# A helical minibinder against Prauserella WhiB

Target, the transcriptional regulator WhiB from Prauserella: MMPADWRLSAACRGHKDADLFFAPQTPVNVERALEICHDCPVQADCADEALTARIEHGIWGGLTEDDRAAIWRHELWEAAQTR

Starting design, an 87-residue minibinder: DAEAARRRALRLALIRYFQLEDEAARLMRRAPDDPELRAIVADIEELRDVLDRTPVSEYSAEGPPPLIARMLRSIQRRLRRVRRRLQ

Predicted structure:
């Protein structure tokens, strides 16, 4: 379990624009946040944690809010097929 | 177990897909007429169709099936090249 500690390892740690990840998801804000996430060594772990915890707000692991919703929809469809 | 491993491999493939889709969309806003980028976007759309048609049973602890893995790696490489060129 790495909820608080992943932020200490993420590329955004100490970045002056760290609250950008929770700002309104305008194209400019998303572009800036994703560029920081691109360099993040724990990007996949961050994305997976946010999906597991059902975090609806913010940009996590290079995924926008819409991205996470789409992934949850796909996983729900897969679960229904395997019943 | 094996089902959990398959579901995790599917999730990781979807995460990678949307990260690449977002990067391509961002670059398209900057260079909408770039022919390499347009080809990448078309391949991203094709990959979405493949993902939608590929059941979780084809995934394993080793990752997505080979076609999906190859498409993801190819798109990533080509986007990285375009990103550098457009900097």
């Amino acid at each position: 379990m790495m909820p608080a500690d992943w932020r200490l390892s993420a590329a955004c740690r100490g970045h002056k624009d760290a609250d950008l990840f929770f700002a309104p998801q305008t194209p400019v804000n998303v572009e800036r946040a994703l560029e920081i996430c691109h360099d993040c060594p724990v990007q996949a772990d961050c994305a997976d944690e946010a999906l597991t915890a059902r975090i609806e707000h913010g940009i996590w692991g290079g995924l926008t809010e819409d991205d996470r919703a789409a992934i949850w929809r796909h996983e729900l469809w897969e679960a229904a097929q395997t019943r | 177990d094996a089902e959990a491993a398959r579901r995790r491999a599917l999730r990781l493939a979807l995460i990678r897909y949307f990260q690449l889709e977002d990067e391509a969309a961002r670059l398209m806003r900057r260079a909408p007429d770039d022919p390499e980028l347009r080809a990448i976007v078309a391949d991203i759309e094709e990959l979405r169709d493949v993902l939608d048609r590929t059941p979780v049973s084809e995934y394993s602890a080793e990752g997505p099936p080979p076609l999906i893995a190859r498409m993801l790696r190819s798109i990533q490489r080509r986007l990285r090249r375009v990103r550098r060129r457009l900097q």

The binder's first helix lay across a site where target L51, L63 and I71 offered nonpolar surface among acidic residues such as D48, D67 and E75. All structures were modeled, so every binding effect here is a prediction, not a measurement. Mutations always refer to the binder, and the residues they touch belong to the target.

## Along the first helix

Step 1 combined R7→M, I15→M and D22→N. R7 had grazed A79 and T82, I15 had packed against A47, D48, L51 and L63, and D22 had sat near the like-charged D67. The set was predicted to stabilize the complex and became the current lead. M7 rested on E75, M15 traded L63 for A44, and N22 touched L34 while hydrogen-bonding to D67 and the G62 backbone. Replacing repulsion with hydrogen bonds plausibly contributed.

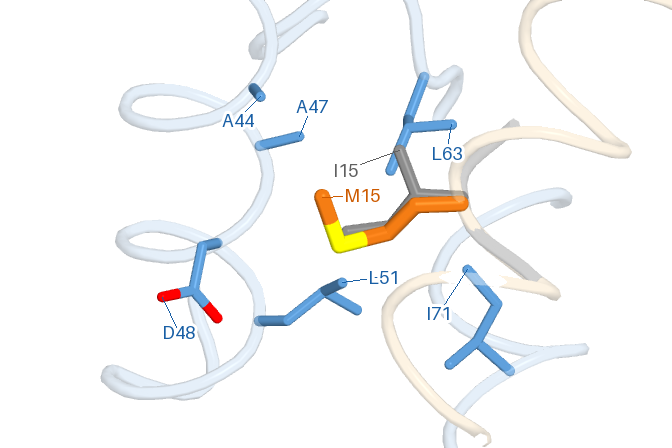
I15→M near target A44, A47, D48 and L51, with the old side chain gray, the new orange and the target blue. Throughout, dashed lines are the polar contacts of just the one model drawn; only those that persist from model to model count as bonds in the text.

Step 2 made R8→E, L10→F, L51→E and D52→F. R8 had formed a salt bridge with D48, L10 had lain against H74 and E78, and binder L51 and D52 had skimmed H74. Strong destabilization was predicted. F10 kept the leucine's partners, F52 met H74 and E51 had no lasting contact. E8 faced D48 with a like charge, a likely cost.

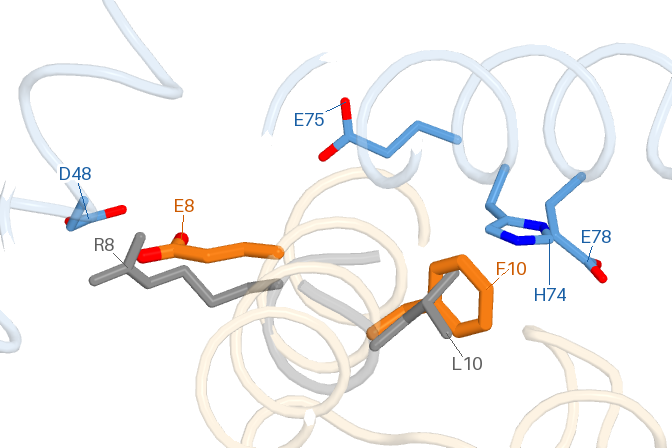
L10→F and R8→E with target D48, H74 and E78.

Step 3 tried L10→R, F18→Y, Q19→L and L51→Y. Binder L10 and L51 had bordered H74, F18 had covered D67, A70 and I71, and Q19 had touched Q43 and hydrogen-bonded to the G61 backbone. These mutations were expected to hurt badly. Yet R10 bonded to H74 and E78, Y18 kept the ring's partners, and L19 contacted Q43, G62 and L63. Binder M7 left E75 and Y51 found no partner, but the contacts gave no clear explanation.

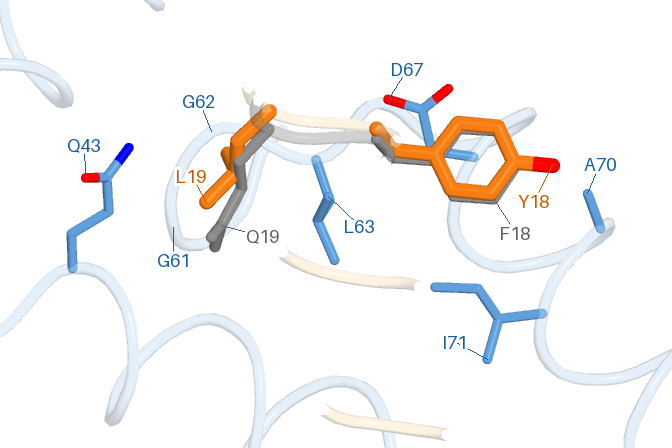
F18→Y and Q19→L with target Q43, L63, D67 and I71.

## The acidic rim and the central surface

Step 4 introduced R8→E, E23→Q and R26→E. R8 had paired with D48, E23 had brushed H38, and R26 had touched E31 and paired with E35. The complex was predicted to be destabilized. Q23 and E26 reached H38, but both salt bridges vanished and E26 sat near E35. Charge reversal probably suited this acidic rim poorly.

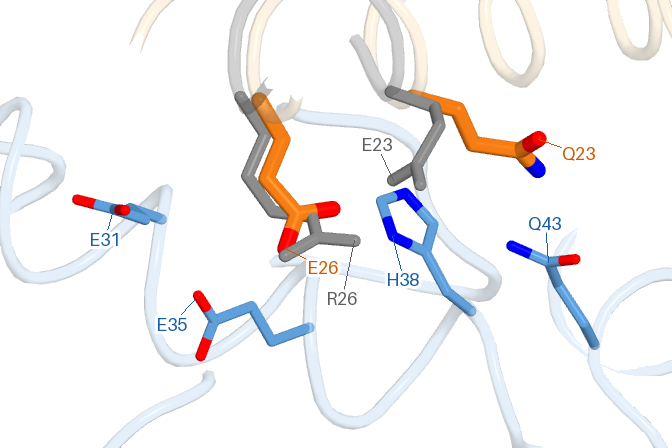
R26→E and E23→Q with target E31, E35 and H38.

Step 5 brought R11→Y, M15→I, Q19→E and P55→G. R11 had bridged D48 and E75 and contacted L51 and T52, M15 had lain by A47 and L51, Q19 had bonded to G61, and P55 had grazed E78. The variant was expected to hurt greatly, and its placement was uncertain, leaving no contacts to interpret.

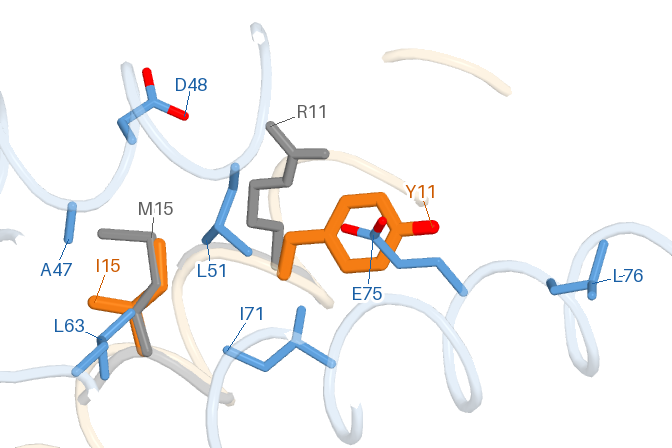
R11→Y and M15→I overlaid on the earlier pose, near target D48, L51 and E75.

Step 6 joined L14→T, E23→T, P55→Y and R83→Q. L14 had packed against I71 and H74, E23 and P55 had skimmed H38 and E78 respectively, and R83 had hydrogen-bonded to H38. A large loss of stability was predicted. T23, Y55 and Q83 kept similar contacts, but T14 scarcely reached its partners, and binder R26 lost its salt bridge. Poorer packing at position 14 may have mattered.

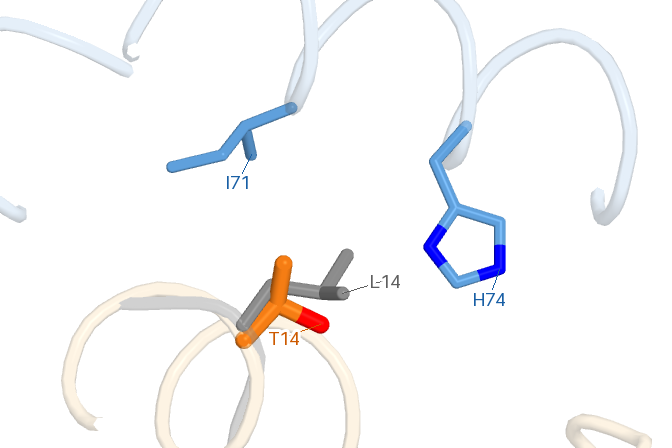
L14→T with target I71 and H74.

Step 7 comprised M7→Q, R11→W, Q19→S and D52→Q. M7 and R11 had shared E75, Q19 had touched Q43 and G61, and D52 had brushed H74. Together they were predicted to destabilize the complex severely. No reliable binding arrangement emerged, so the cause stayed open.

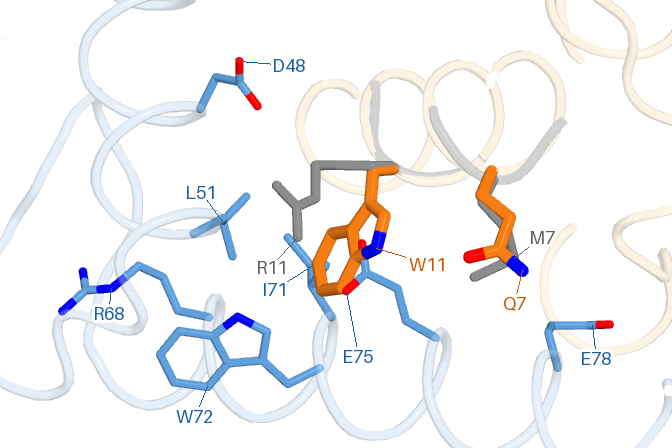
R11→W and M7→Q overlaid on the earlier pose, near target D48, L51 and E75.

## Around target D67 and I71

Step 8 made F18→L, Q19→I and N22→F. F18 had covered D67, A70 and I71, while Q19 and N22 had bonded to the G61 and G62 backbone. This was expected to hurt considerably. The binder shifted: L18 met I71 and H74, I19 met Q43 and L63, and F22 took over F18's partners. Phenylalanine could not supply N22's hydrogen bonds, which may have helped set the helix's position.

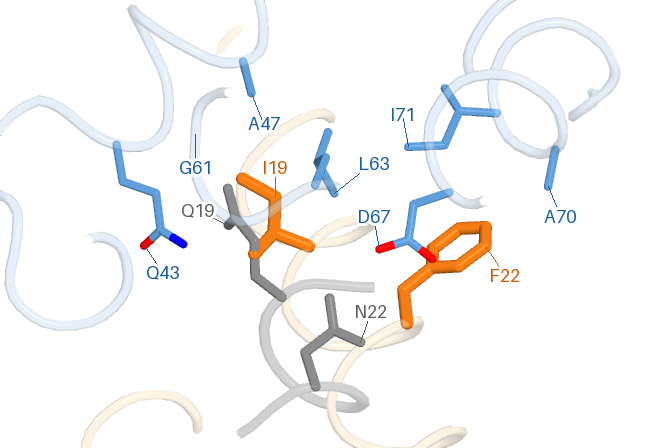
Q19→I and N22→F with target Q43, L63, D67 and I71.

Step 9 combined M7→A, L14→M, R29→H and V56→T. M7 had rested on E75, L14 on I71 and H74, and V56 on E78, while R29 had paired with E31. Marked destabilization was predicted. M14 kept its partners and T56 added a hydrogen bond to E78, but A7 lost contact and H29 hardly reached E31. Thinner coverage was one possible cause.

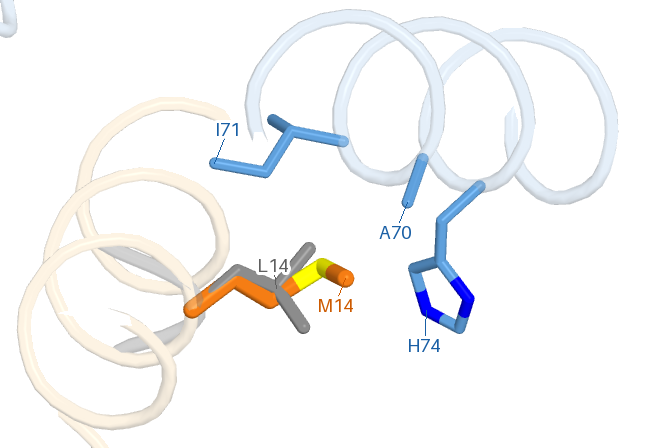
L14→M with target A70, I71 and H74.

Step 10 tried R8→K, R11→H and F18→A, replacing the arginines paired with D48 and the ring over I71. The combination was expected to hurt severely, and the binder could not be placed with confidence. Losing the ring may have contributed.

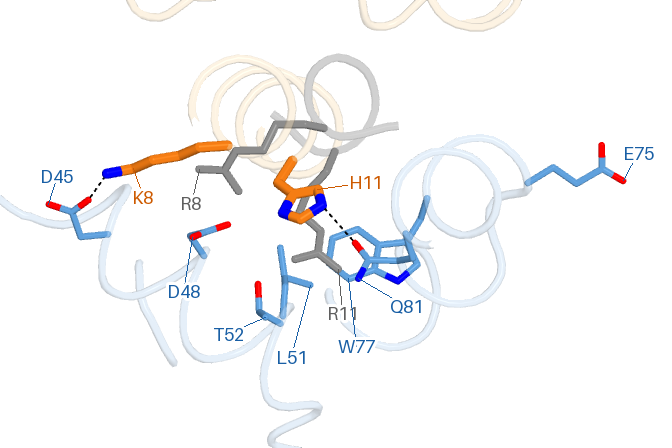
R11→H and R8→K with target D48, L51 and E75.

Step 11 introduced R8→M, F18→L and R29→E. The arginines had paired with D48 and E31 respectively, and F18 had spanned D67, A70 and I71. The complex was predicted to be far less stable. M8 only brushed D48, L18 lost A70, and E29 had no steady partner. Both charge pairing and ring coverage had diminished, and either could have mattered.

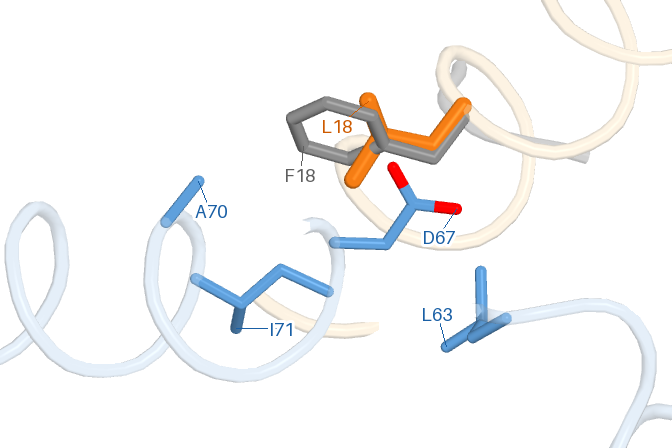
F18→L with target D67, A70 and I71.

Step 12 made R11→S, L14→E, Q19→E and E23→K. R11 had bridged D48 and E75, L14 had covered I71 and H74, Q19 had bonded to G61, and E23 had grazed H38. The set was expected to hurt greatly and gave no trustworthy pose. A carboxylate beside nonpolar I71 was a plausible liability.

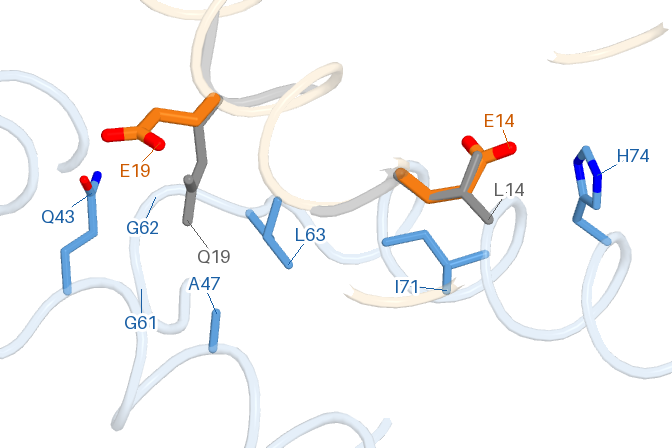
Q19→E and L14→E overlaid on the earlier pose, near target Q43, G61, I71 and H74.

## The flank at target E31 and H38, and the helix face

Step 13 joined E3→L, R29→E and R83→N. E3 had skimmed T82, R29 had paired with E31, and R83 had bonded to H38. Predicted stability was essentially unchanged, and the current lead stayed. L3 packed against T82, E29 and N83 lost their partners, and binder R26 lost its salt bridge. These flanking bonds seemed dispensable, unless L3 compensated.

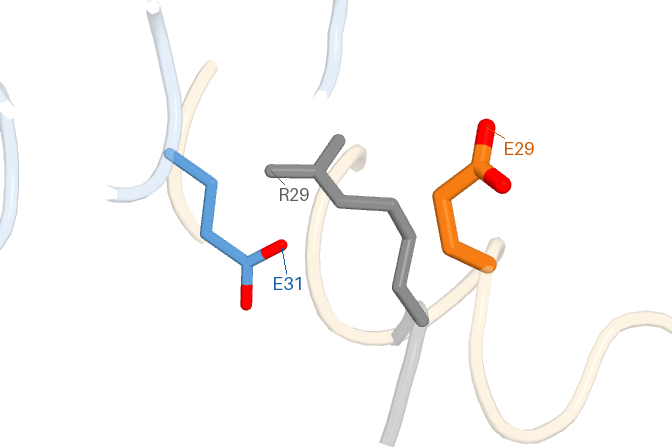
R29→E with target E31.

Step 14 brought R11→T, F18→Y, Q19→I and R83→E. R11 had bridged D48 and E75, F18 had covered D67, A70 and I71, Q19 had contacted Q43 and G61, and R83 had bonded to H38. The set was predicted to stabilize the complex and became the current lead. T11 hydrogen-bonded to E75, Y18 and E83 kept their predecessors' partners, and I19 packed against Q43 and L63. Binder M7 extended to E78 and A79, and binder E21 no longer crowded D67. Better packing may have offset lost salt bridges, but no mutation earned sole credit: Y18 and I19 had each appeared in a much poorer variant.

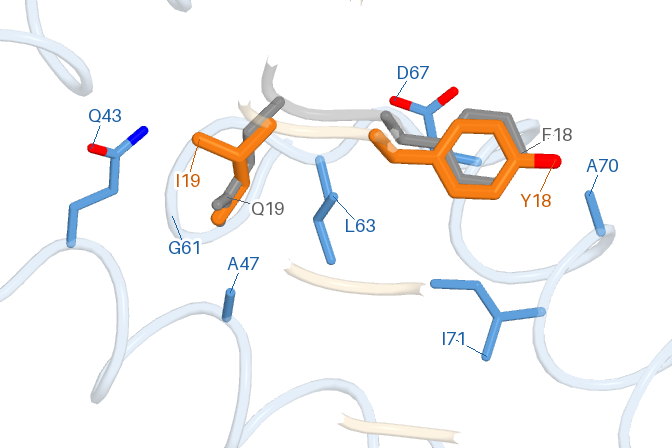
F18→Y and Q19→I with target Q43, L63, D67 and I71.

## Beside the target's G62 loop

Step 15 applied L14→Y, N22→R, E23→H and E83→R to the new lead. L14 had touched I71 and H74, N22 had bonded to G62 and D67, and E23 and E83 had met H38. Strong destabilization was predicted. In an altered pose, R22 paired with D67 and R83 with E31 and E35, while Y14 and H23 lost contact. The salt bridges apparently could not replace the original fit.

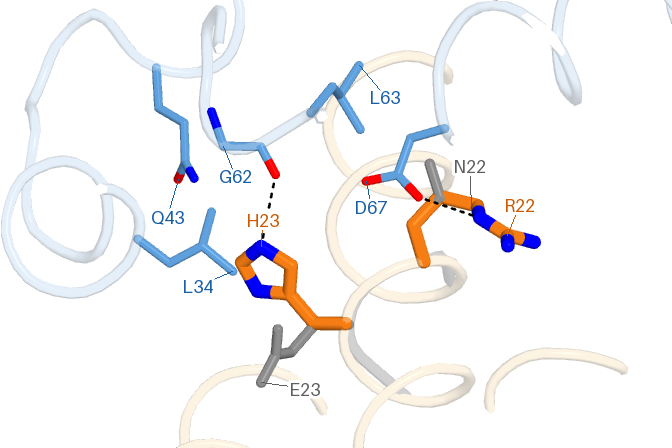
N22→R and E23→H, with the old binder overlaid on the new pose, near target G62, L63 and D67.

Step 16 tried N22→R, E23→D and D52→K. N22 had contacted L34, G62 and D67, E23 had rested on H38, and D52 had grazed H74. This was expected to hurt badly, and with the pose uncertain, no cause could be assigned.

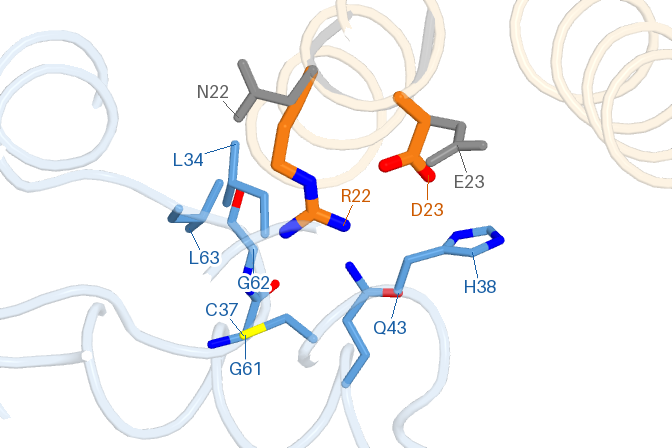
N22→R and E23→D overlaid on the earlier pose, near target L34, H38 and G62.

Step 17 combined L14→F, Y18→I and N22→R. L14 and Y18 had shared I71, and N22 had bonded to G62 and D67. The complex was predicted to be greatly destabilized. F14 kept its partners, I18 lost A70, and R22 paired with D67 but lacked the G62 bond. As with the other replacements of N22, losing that backbone bond may have been costly.

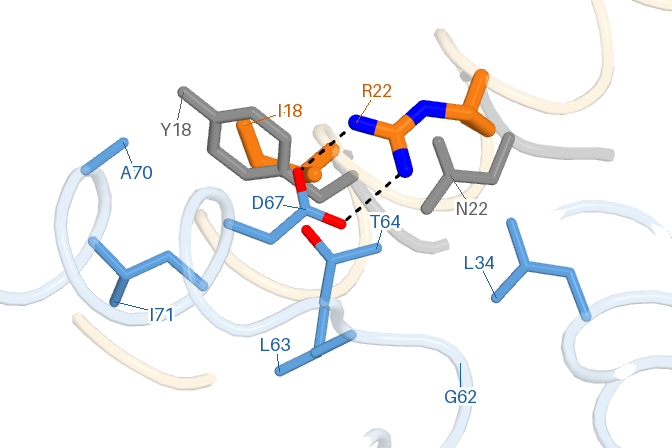
N22→R and Y18→I with target G62, D67, A70 and I71.

## What the site asks of a binder

The best design came from step 14. It carried the mutations of steps 1 and 14, had a confidently modeled interface, and was predicted to form a more stable complex than the starting design.

Final sequence: DAEAARMRALTLALMRYYILENEAARLMRRAPDDPELRAIVADIEELRDVLDRTPVSEYSAEGPPPLIARMLRSIQRRLRRVERRLQ

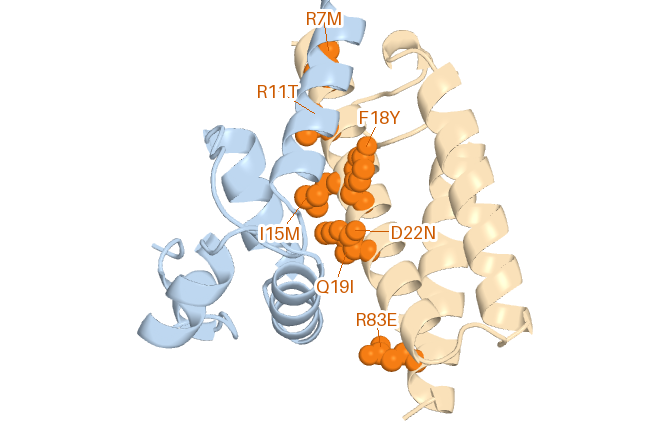
The whole final complex, with the target pale blue, the binder pale orange and side chains that differ from the start as orange spheres.

Because mutations always came in groups, these preferences are inferences. The predictions favored a core of binder L14 against target I71 and H74, an aromatic ring at 18 over D67, A70 and I71, and M15 beside A47 and L51. They also favored neutral N22 bonding to G62 and D67, and R8 paired with D48. Around these, binder M7, L10 and I19 supplied packing, and V56 held E78 through a backbone hydrogen bond.

Position 11 accepted arginine or threonine, both engaging target E75, whereas variants with tyrosine, tryptophan, histidine or serine there had uncertain poses. Binder positions 29 and 83 looked tolerant. The predictions argued against placing acids beside target D48 or D67, removing the ring at 18, replacing L14, or putting a large side chain at 22, even one that made a salt bridge.